# Side-chain substitutions in a minibinder against a Streptomyces polyketide cyclase

The target was a polyketide cyclase from Streptomyces.

Target sequence: MRLADGPHVECEIEISAEPKRVWELVSDISTSVRHSPELQEVEWLDGADGPAVGARFSGRNRNDVLGEWRTVSRIVEMVEQCSFRWEVVYGDRTSGEALAIWTYLLEPVAEGSGTRLRHGMRIGPARGPLHDFVEKYPEKEEQIIDGRLALLRTGIEATLAGVKAEAEA

Starting binder sequence: MKFNKKEFNDLIDEFFSLLDKSPEARELHKNLGILGSIEILSMKLPDLSEEEREEAYKEFMKNLKKAIEILKKIVEENE

Modelled complex:
């Protein structure tokens, strides 16, 4: 996959819980903190005290390669029991461009007693450091992108499994 | 202590050369997380003090060197 292709990864899981229950979990960013291997802590910004379109939060993230880093995100879509989307923005808080777009999508299954939950991330559309790195190693573009998506897939699958376990408990 | 851009670039070049030598190394590198973390490192740097940047580079370089040693063994075992 190449940067021009709009690189993304999305995984899905079927959950034996109603969309309302699953929505309550995934629309609370704390759920991602409990289950993501990278996201450790979130803090609402600008006086916000919970999720709403336009609300911003900072995330403290960690992995074994990099240690800790911080992200800033903005919620851009909340359609109850259907979709929850946020964008990661670069350090310039006035920028409208997203470095990454995170999504949850919910669909009722089993006549409403279950939920198909999709979770994923898309790189971009904003130009960021990944574009600069690929330009230095253009013949390795697909390998660089695939490496990033593989790390993301592992985290997404862990998050989905954690949400399923919690929703069905 | 100080970030050495030449050393960083040399290690990254060596990393990619190992991946070119072995399908097993190409598959294994995904589990080592080096390529997946490069973008994140670049996003991290603007928010850090100069001292914090040096520590972030040092930690990344340590993990890159470990990954290179692992990949060298895989390449050697499959030659």
């Amino acid at each position: 996959m190449r940067l021009a292709d709009g690189p993304h990864v999305e995984c899905e899981i079927e959950i034996s819980a109603e969309p309302k229950r699953v929505w309550e979990l995934v629309s609370d960013i704390s759920t991602s903190v409990r289950h993501s291997p990278e996201l450790q802590e979130v803090e609402w910004l600008d006086g916000a005290d919970g999720p709403a379109v336009g609300a911003r939060f900072s995330g403290r993230n960690r992995n074994d390669v990099l240690g800790e880093w911080r992200t800033v995100s903005r919620i851009v879509e909340m359609v109850e029991q259907c979709s929850f989307r946020w964008e990661v923005v670069y350090g310039d808080r006035t920028s409208g461009e997203a470095l990454a777009i995170w999504t949850y999508l919910l669909e009722p299954v089993a006549e409403g007693s279950g939920t198909r939950l999709r979770h994923g991330m898309r790189i971009g559309p904003a130009r960021g450091p990944l574009h600069d790195f690929v330009e230095k190693y253009p013949e390795k573009e697909e390998q660089i992108i695939d490496g990033r998506l593989a790390l993301l897939r592992t985290g997404i699958e862990a998050t989905l499994a954690g949400v399923k376990a919690e929703a069905e408990a | 202590m100080k970030f050495n851009k030449k050393e960083f670039n040399d290690l990254i070049d060596e990393f990619f050369s190992l991946l070119d030598k072995s399908p097993e190394a190409r598959e294994l590198h995904k589990n080592l997380g080096i390529l997946g973390s490069i973008e994140i490192l670049s996003m991290k740097l603007p928010d850090l003090s100069e001292e914090e940047r040096e520590e972030a580079y040092k930690e990344f370089m340590k993990n890159l060197k470990k990954a290179i040693e692992i990949l060298k063994k895989i390449v050697e075992e499959n030659e």

All structures and outcomes were computed rather than measured, with the effect of each substitution inferred from a prediction of the complex.

## F16->L

The predicted interaction between the target and the F16->L variant suffered. In the starting design, F16 in binder helix 1 lay against target F133, Y137, K140 and I144. Leucine is also hydrophobic but lacks the broad aromatic face, and may have covered this patch less well. The variant could not be placed reliably on the target, so the starting sequence remained the working design.

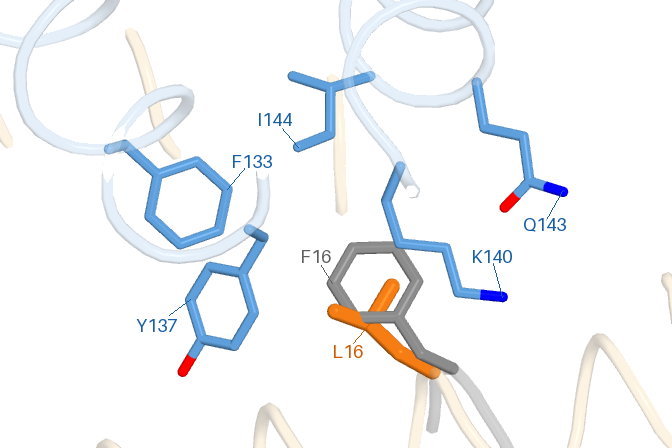
F16->L is shown with target F133, Y137, K140, Q143 and I144, with the old side chain gray, the new one orange and target residues blue. These views use one predicted model apiece and draw its polar contacts as dashes; the text goes by what most predictions agree on, which may be fewer bonds.

## P46->W/F60->M

The P46->W/F60->M variant showed poorer predicted binding. P46 in binder helix 3 had no consistent contact with the target, while F60 in helix 4 rested on target V65 and L66. The variant's position was too uncertain to assign new contacts. Either the bulk of tryptophan or the exchange of a rigid ring for flexible methionine could have been responsible, and neither was kept.

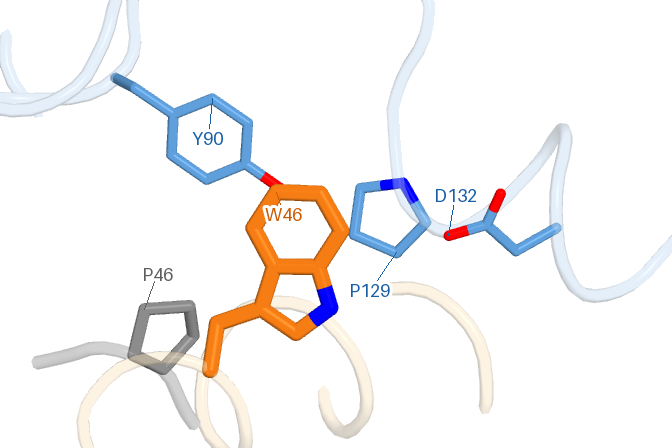
P46->W is shown with target Y90, P129 and D132.

## E39->P

According to the structural model, E39->P greatly increased binding to the target. E39 in binder helix 3 had touched target L130 and formed a salt bridge with R148. Proline gave up the salt bridge and packed against L130, I144 and R148, which suggests that a compact nonpolar ring suited this largely hydrophobic site better than a carboxylate.

Elsewhere, binder F8, I38 and S42 gained contacts with target F133, I144 and L130, respectively. Binder F16 lost its contact with F133, K30 its contact with A150, and K44 its hydrogen bond to the L66 backbone. The variant became the working design.

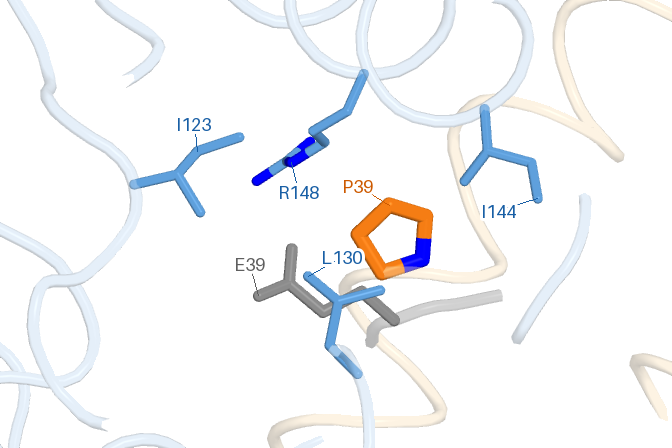
E39->P is shown with target I123, L130, I144 and R148.

## I38->G

All told, the I38->G variant was predicted to bind the target much more weakly than the working design. I38 in binder helix 3 had packed against target F133 and I144, and without it no dependable bound arrangement emerged. Glycine removes the side chain and tends to destabilize helices, so both lost hydrophobic surface and a looser backbone may have contributed. I38 was retained.

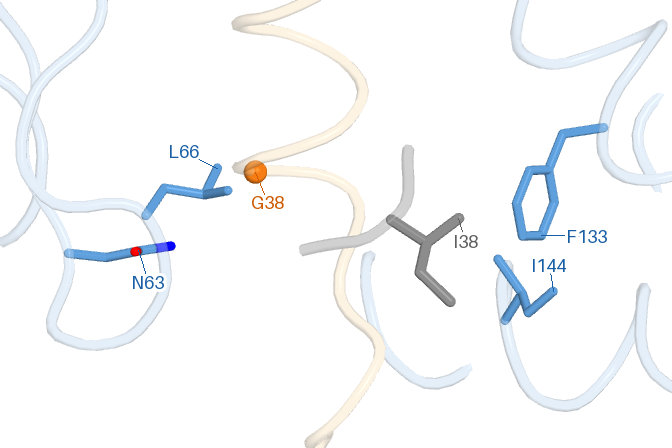
I38->G is shown with target N63, L66, F133 and I144, with the variant laid onto the earlier design's pose.

## F16->L/L48->V

The modelled interaction between the target and the F16->L/L48->V variant suffered badly. Binder F16 had been lying against target Y137, K140 and I144, whereas L48, in a binder loop, only grazed target R70. The model could not settle on a position for the variant. The earlier result for F16->L alone made loss of the ring a plausible cause, although the share due to valine was unknown. Both substitutions were discarded.

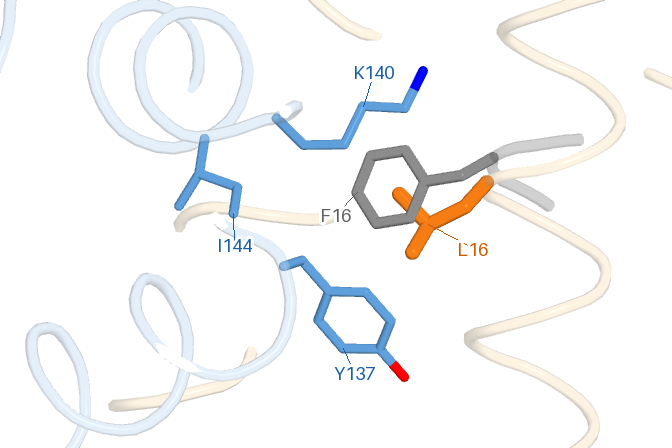
F16->L is shown with target Y137, K140 and I144.

## F8->V

The F8->V variant showed better predicted binding. F8 in binder helix 1 had touched target F133, but the smaller valine made no persistent contact with the target. Binder F3 reached F133 instead and D13 packed against target Y137, while binder N9 lost a hydrogen bond to target K136. Removing the ring may have let this end of the binder settle more comfortably, though the contacts gave no firm explanation. F8->V joined E39->P in the working design.

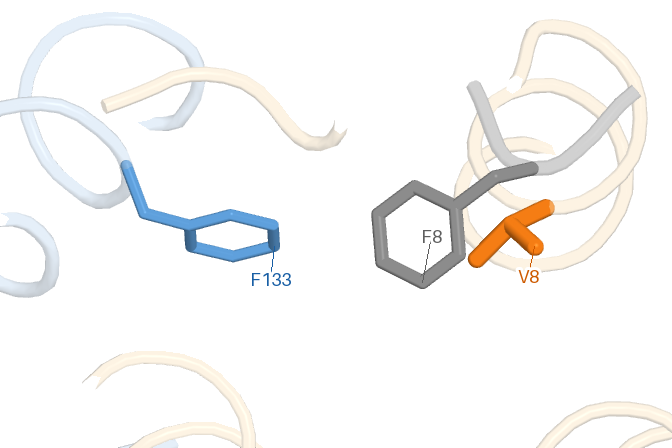
F8->V is shown with target F133.

## D13->I/L41->I

According to the structural model, D13->I/L41->I sharply decreased binding to the target. D13 in binder helix 1 had both touched and hydrogen-bonded to target Y137, and L41 in helix 3 had rested on target L66. No trustworthy placement was obtained for the variant. Isoleucine cannot make the side-chain hydrogen bond at position 13, and at position 41 it moves the branch point closer to the backbone. The two effects could not be separated, and the working design was unchanged.

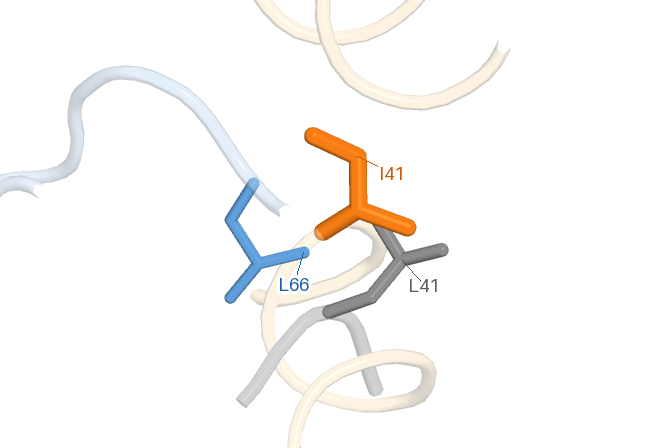
L41->I is shown with target L66.

## R26->Y/D47->Q

All told, the R26->Y/D47->Q variant was expected to bind the target more strongly. In binder helix 2, tyrosine preserved the contact that R26 had made with target Q143 and added a hydrogen bond to D146. In helix 3, D47 had only brushed target Y90 and G91, whereas the longer, neutral glutamine hydrogen-bonded to the backbone of target R70.

Binder F16 and L35 also gained contacts with target F133, and K30 regained A150. Binder F3 and I12 lost contact with F133, and D13 no longer packed against Y137. Either new hydrogen bond could have helped, and both substitutions were carried forward.

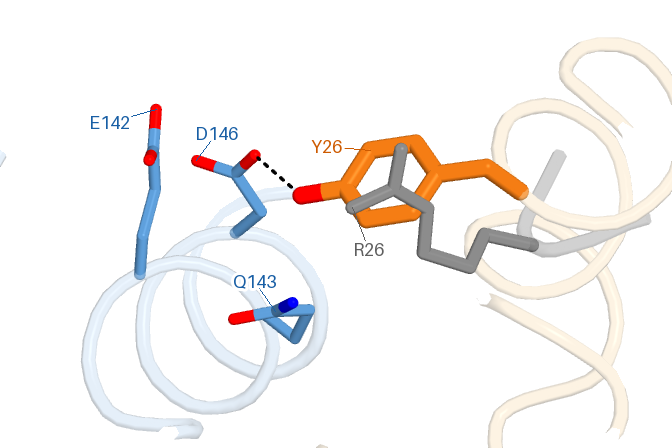
R26->Y is shown with target E142, Q143 and D146.

## H29->Y

The predicted interaction between the target and the H29->Y variant suffered greatly. H29 in binder helix 2 had made only marginal contact with target Q143 and G147, and tyrosine made no stable contact at all. Binder Y26 lost its hydrogen bond to target D146, and binder L35 left target F133 and Q143 for G147. The larger ring therefore seemed to disturb its neighbors while adding nothing itself. Histidine was kept.

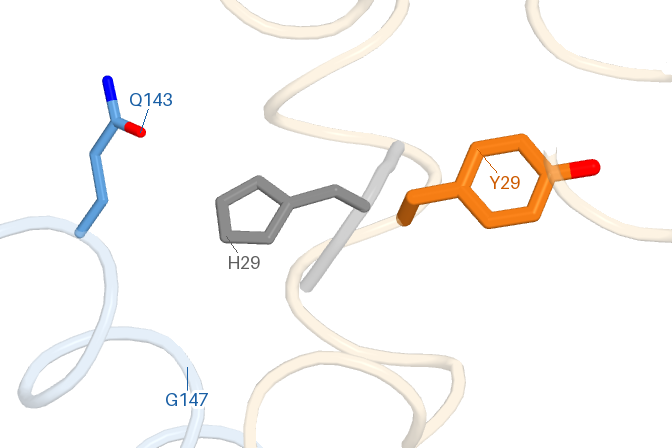
H29->Y is shown with target Q143 and G147.

## S37->N/M43->I

The S37->N/M43->I variant showed essentially unchanged predicted binding. Both positions lay in binder helix 3. Like serine, asparagine hydrogen-bonded to target N63 and touched V65 and L66. M43 had only skimmed target W69, T71 and P129, while isoleucine packed against P129.

Small gains elsewhere, including a hydrogen bond from binder N9 to target K136, came with the loss of binder I34's contact with target V65 and of binder N63's bond to the target D64 backbone. These changes may have balanced out, and neither substitution was adopted.

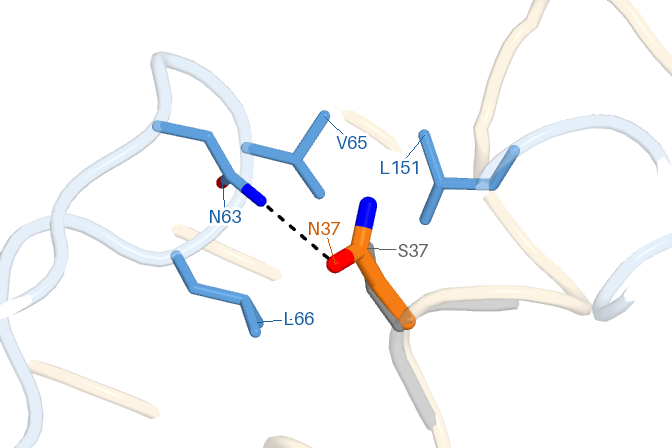
S37->N is shown with target N63, V65, L66 and L151.

## S37->N/N63->K

According to the structural model, S37->N/N63->K left binding to the target about the same. Asparagine at binder position 37 again reproduced the contacts of serine with target N63, V65 and L66. In helix 4, the binder's own N63 had hydrogen-bonded to the backbone of target D64 and V65. Lysine kept the bond to D64 and still packed against V65, so both replacements appeared to do most of the work of the original residues. The working design was retained.

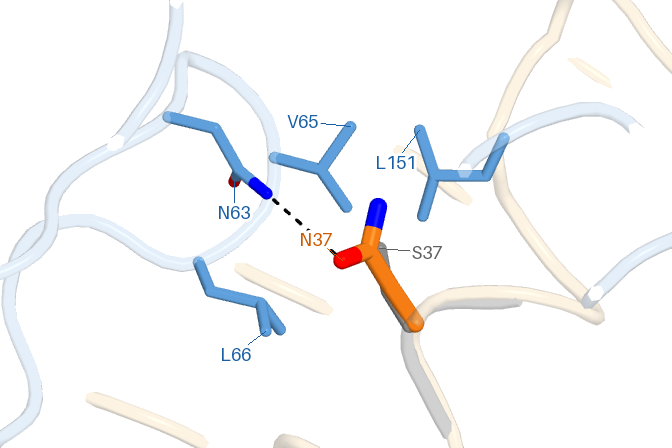
S37->N is shown with target N63, V65, L66 and L151.

## F16->Y/L35->A

All told, the F16->Y/L35->A variant was predicted to bind the target more weakly. Tyrosine at binder position 16 kept the contacts with target F133, K140 and I144 but exchanged Y137 for Q143. L35 in binder helix 3 had packed against target F133 and Q143, whereas the short alanine touched only G147.

New contacts from binder I12, D20 and M43 did not make up the difference. The added hydroxyl, the reduced hydrophobic bulk or both may have been at fault, and the pair was dropped.

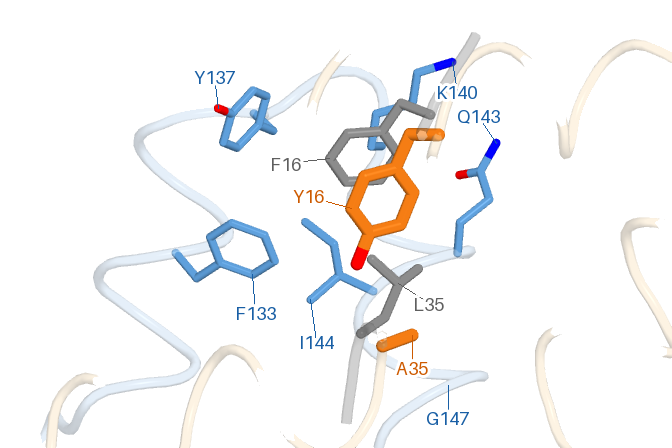
F16->Y/L35->A is shown with target F133, Y137, K140, Q143, I144 and G147.

## I34->L

The computed interaction between the target and the I34->L variant suffered. I34 in binder helix 3 had packed against target V65, which leucine scarcely reached. The decline came despite new polar contacts from binder N9, D20 and K30 to target K136, Q143 and D146, respectively. Because the two side chains are isomers, shape probably mattered more than size here. Isoleucine stayed in the working design.

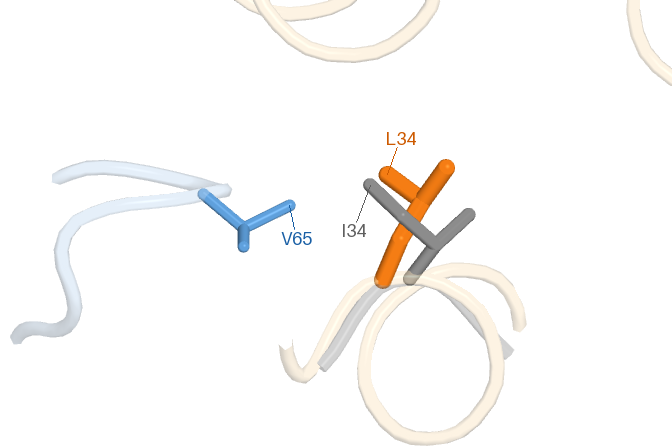
I34->L is shown with target V65.

## N63->K

The N63->K variant showed no appreciable change in predicted binding. On its own, lysine in binder helix 4 again kept the hydrogen bond to the target D64 backbone and the packing against V65, but lost the bond to the V65 backbone. That bond thus appeared dispensable, and the added positive charge brought no evident advantage. The substitution was not carried forward.

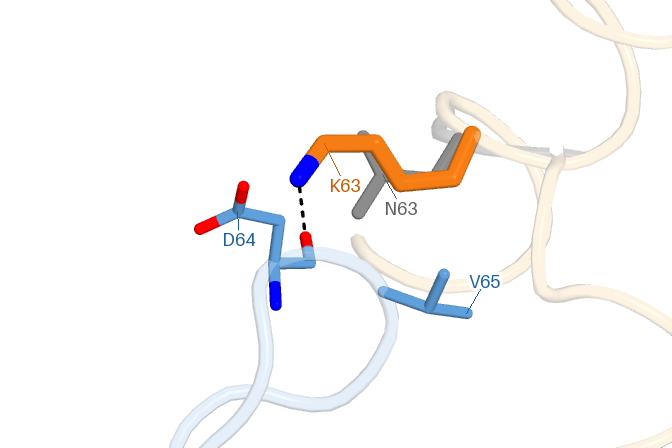
N63->K is shown with target D64 and V65.

## L35->E

According to the structural model, L35->E greatly decreased binding to the target. Binder L35 had packed against target F133 and Q143, while glutamate made only glancing contact with Q143 and I144. Binder K30 also lost target A150, and Q47 lost its hydrogen bond to the target R70 backbone. A charged group probably fitted poorly beside this hydrophobic surface. Together with the earlier alanine-containing variant, the result suggested a need for nonpolar bulk, and leucine was retained.

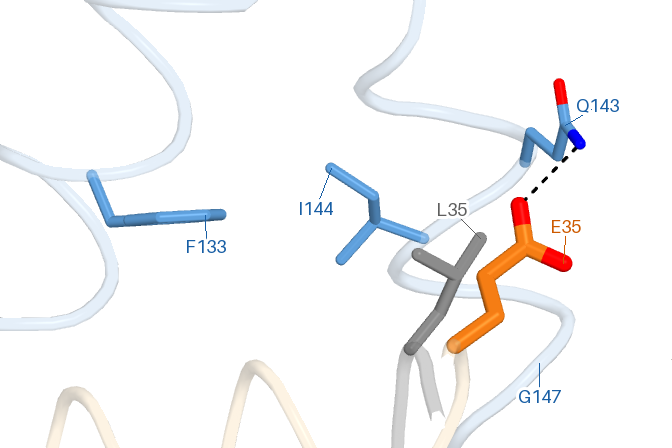
L35->E is shown with target F133, Q143, I144 and G147.

## D20->E

All told, the D20->E variant was predicted to bind the target about as well as the working design. At this binder loop position, both aspartate and glutamate formed a salt bridge with target K140, and the only addition was a contact between binder F16 and target Q143. The flexible lysine could presumably accommodate an acid of either length. D20 remained in place.

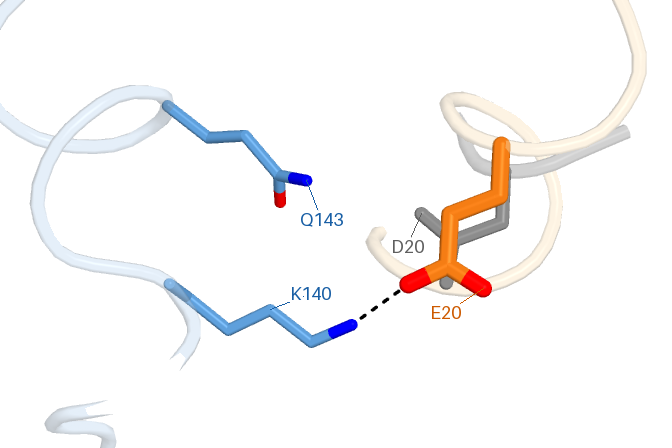
D20->E is shown with target K140 and Q143.

## L19->I

The predicted interaction between the target and the L19->I variant benefited. L19 in binder helix 1 had no lasting contact with the target, whereas isoleucine packed against target Q143. The adjacent binder D20 also gained a hydrogen bond to Q143. The altered branching may have improved the fit around this glutamine, since the same D20 bond had appeared in earlier variants that fared no better than the working design. L19->I was adopted.

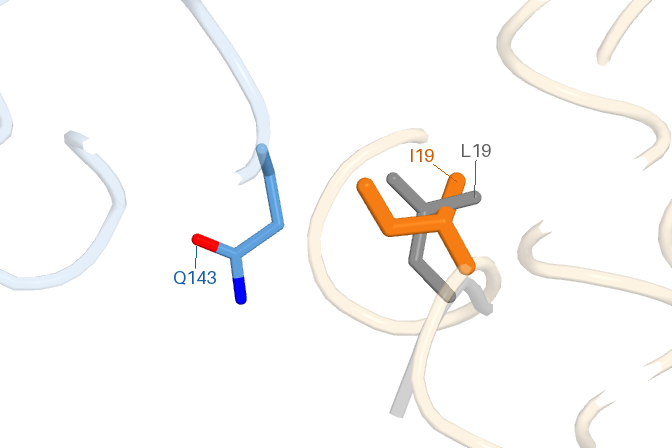
L19->I is shown with target Q143.

## N9->E

The N9->E variant showed practically unchanged predicted binding. N9 in binder helix 1 had only lightly touched target Y137, while glutamate packed against target K136 and formed a salt bridge with it. However, binder K5 also came close to K136. Repulsion between the two lysines may have offset the new ion pair, and the substitution was not kept.

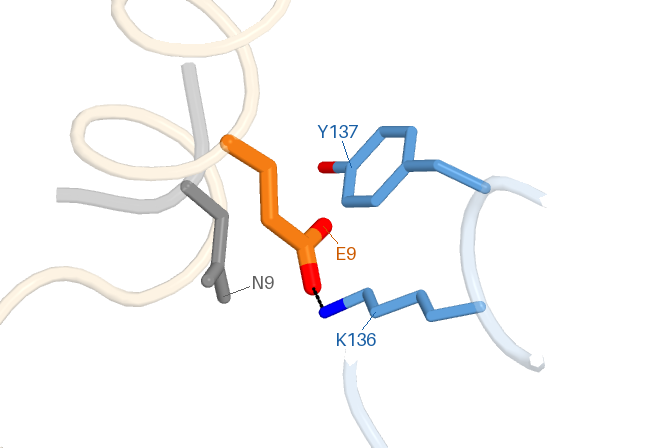
N9->E is shown with target K136 and Y137.

## Final design and features favored by the predictions

The best design overall carried F8->V/L19->I/R26->Y/E39->P/D47->Q. It was predicted to bind far better than the starting design, and its interface was modelled with confidence.

Final binder sequence: MKFNKKEVNDLIDEFFSLIDKSPEAYELHKNLGILGSIPILSMKLPQLSEEEREEAYKEFMKNLKKAIEILKKIVEENE

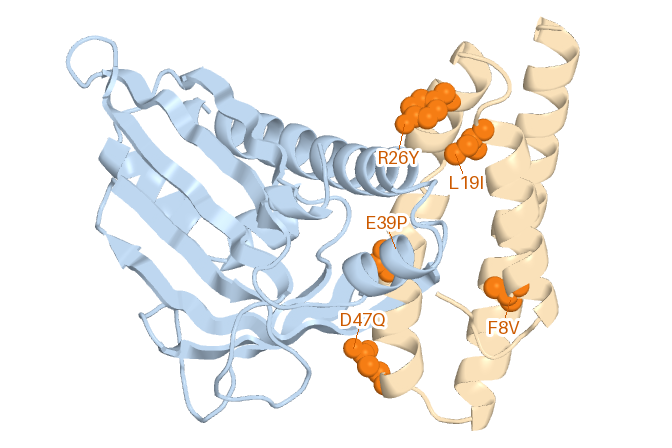
The whole final complex is shown with the target pale blue, the binder pale orange and the side chains that differ from the start as orange spheres.

The predictions favored hydrophobic coverage of the target surface around P129, L130, F133, Y137 and I144. On the binder, this meant phenylalanine at 16, a sizeable aliphatic side chain at 35, isoleucine at 38 and proline at 39. A second patch, comprising target V65, L66 and W69, was covered by binder I34, I40, L41 and F60, with isoleucine preferred to leucine at 34. Isoleucine was also favored at binder position 19, against target Q143, and valine over phenylalanine at 8.

Polar binder residues complemented this packing. D13 hydrogen-bonded to target Y137, Y26 to D146, and K44 and Q47 to the target backbone between L66 and R70, although their individual contributions were not isolated. Binder position 20 accepted either acid opposite target K140, position 37 accepted serine or asparagine opposite target N63, and position 63 accepted asparagine or lysine.

The predictions disfavored losing the ring at binder position 16 or the side chain at 38, placing an acid at 35 or 39, and enlarging H29 to tyrosine. A salt bridge was no guarantee of stronger predicted binding, since adding one at position 9 changed little and exchanging one for nonpolar packing at 39 brought the largest gain.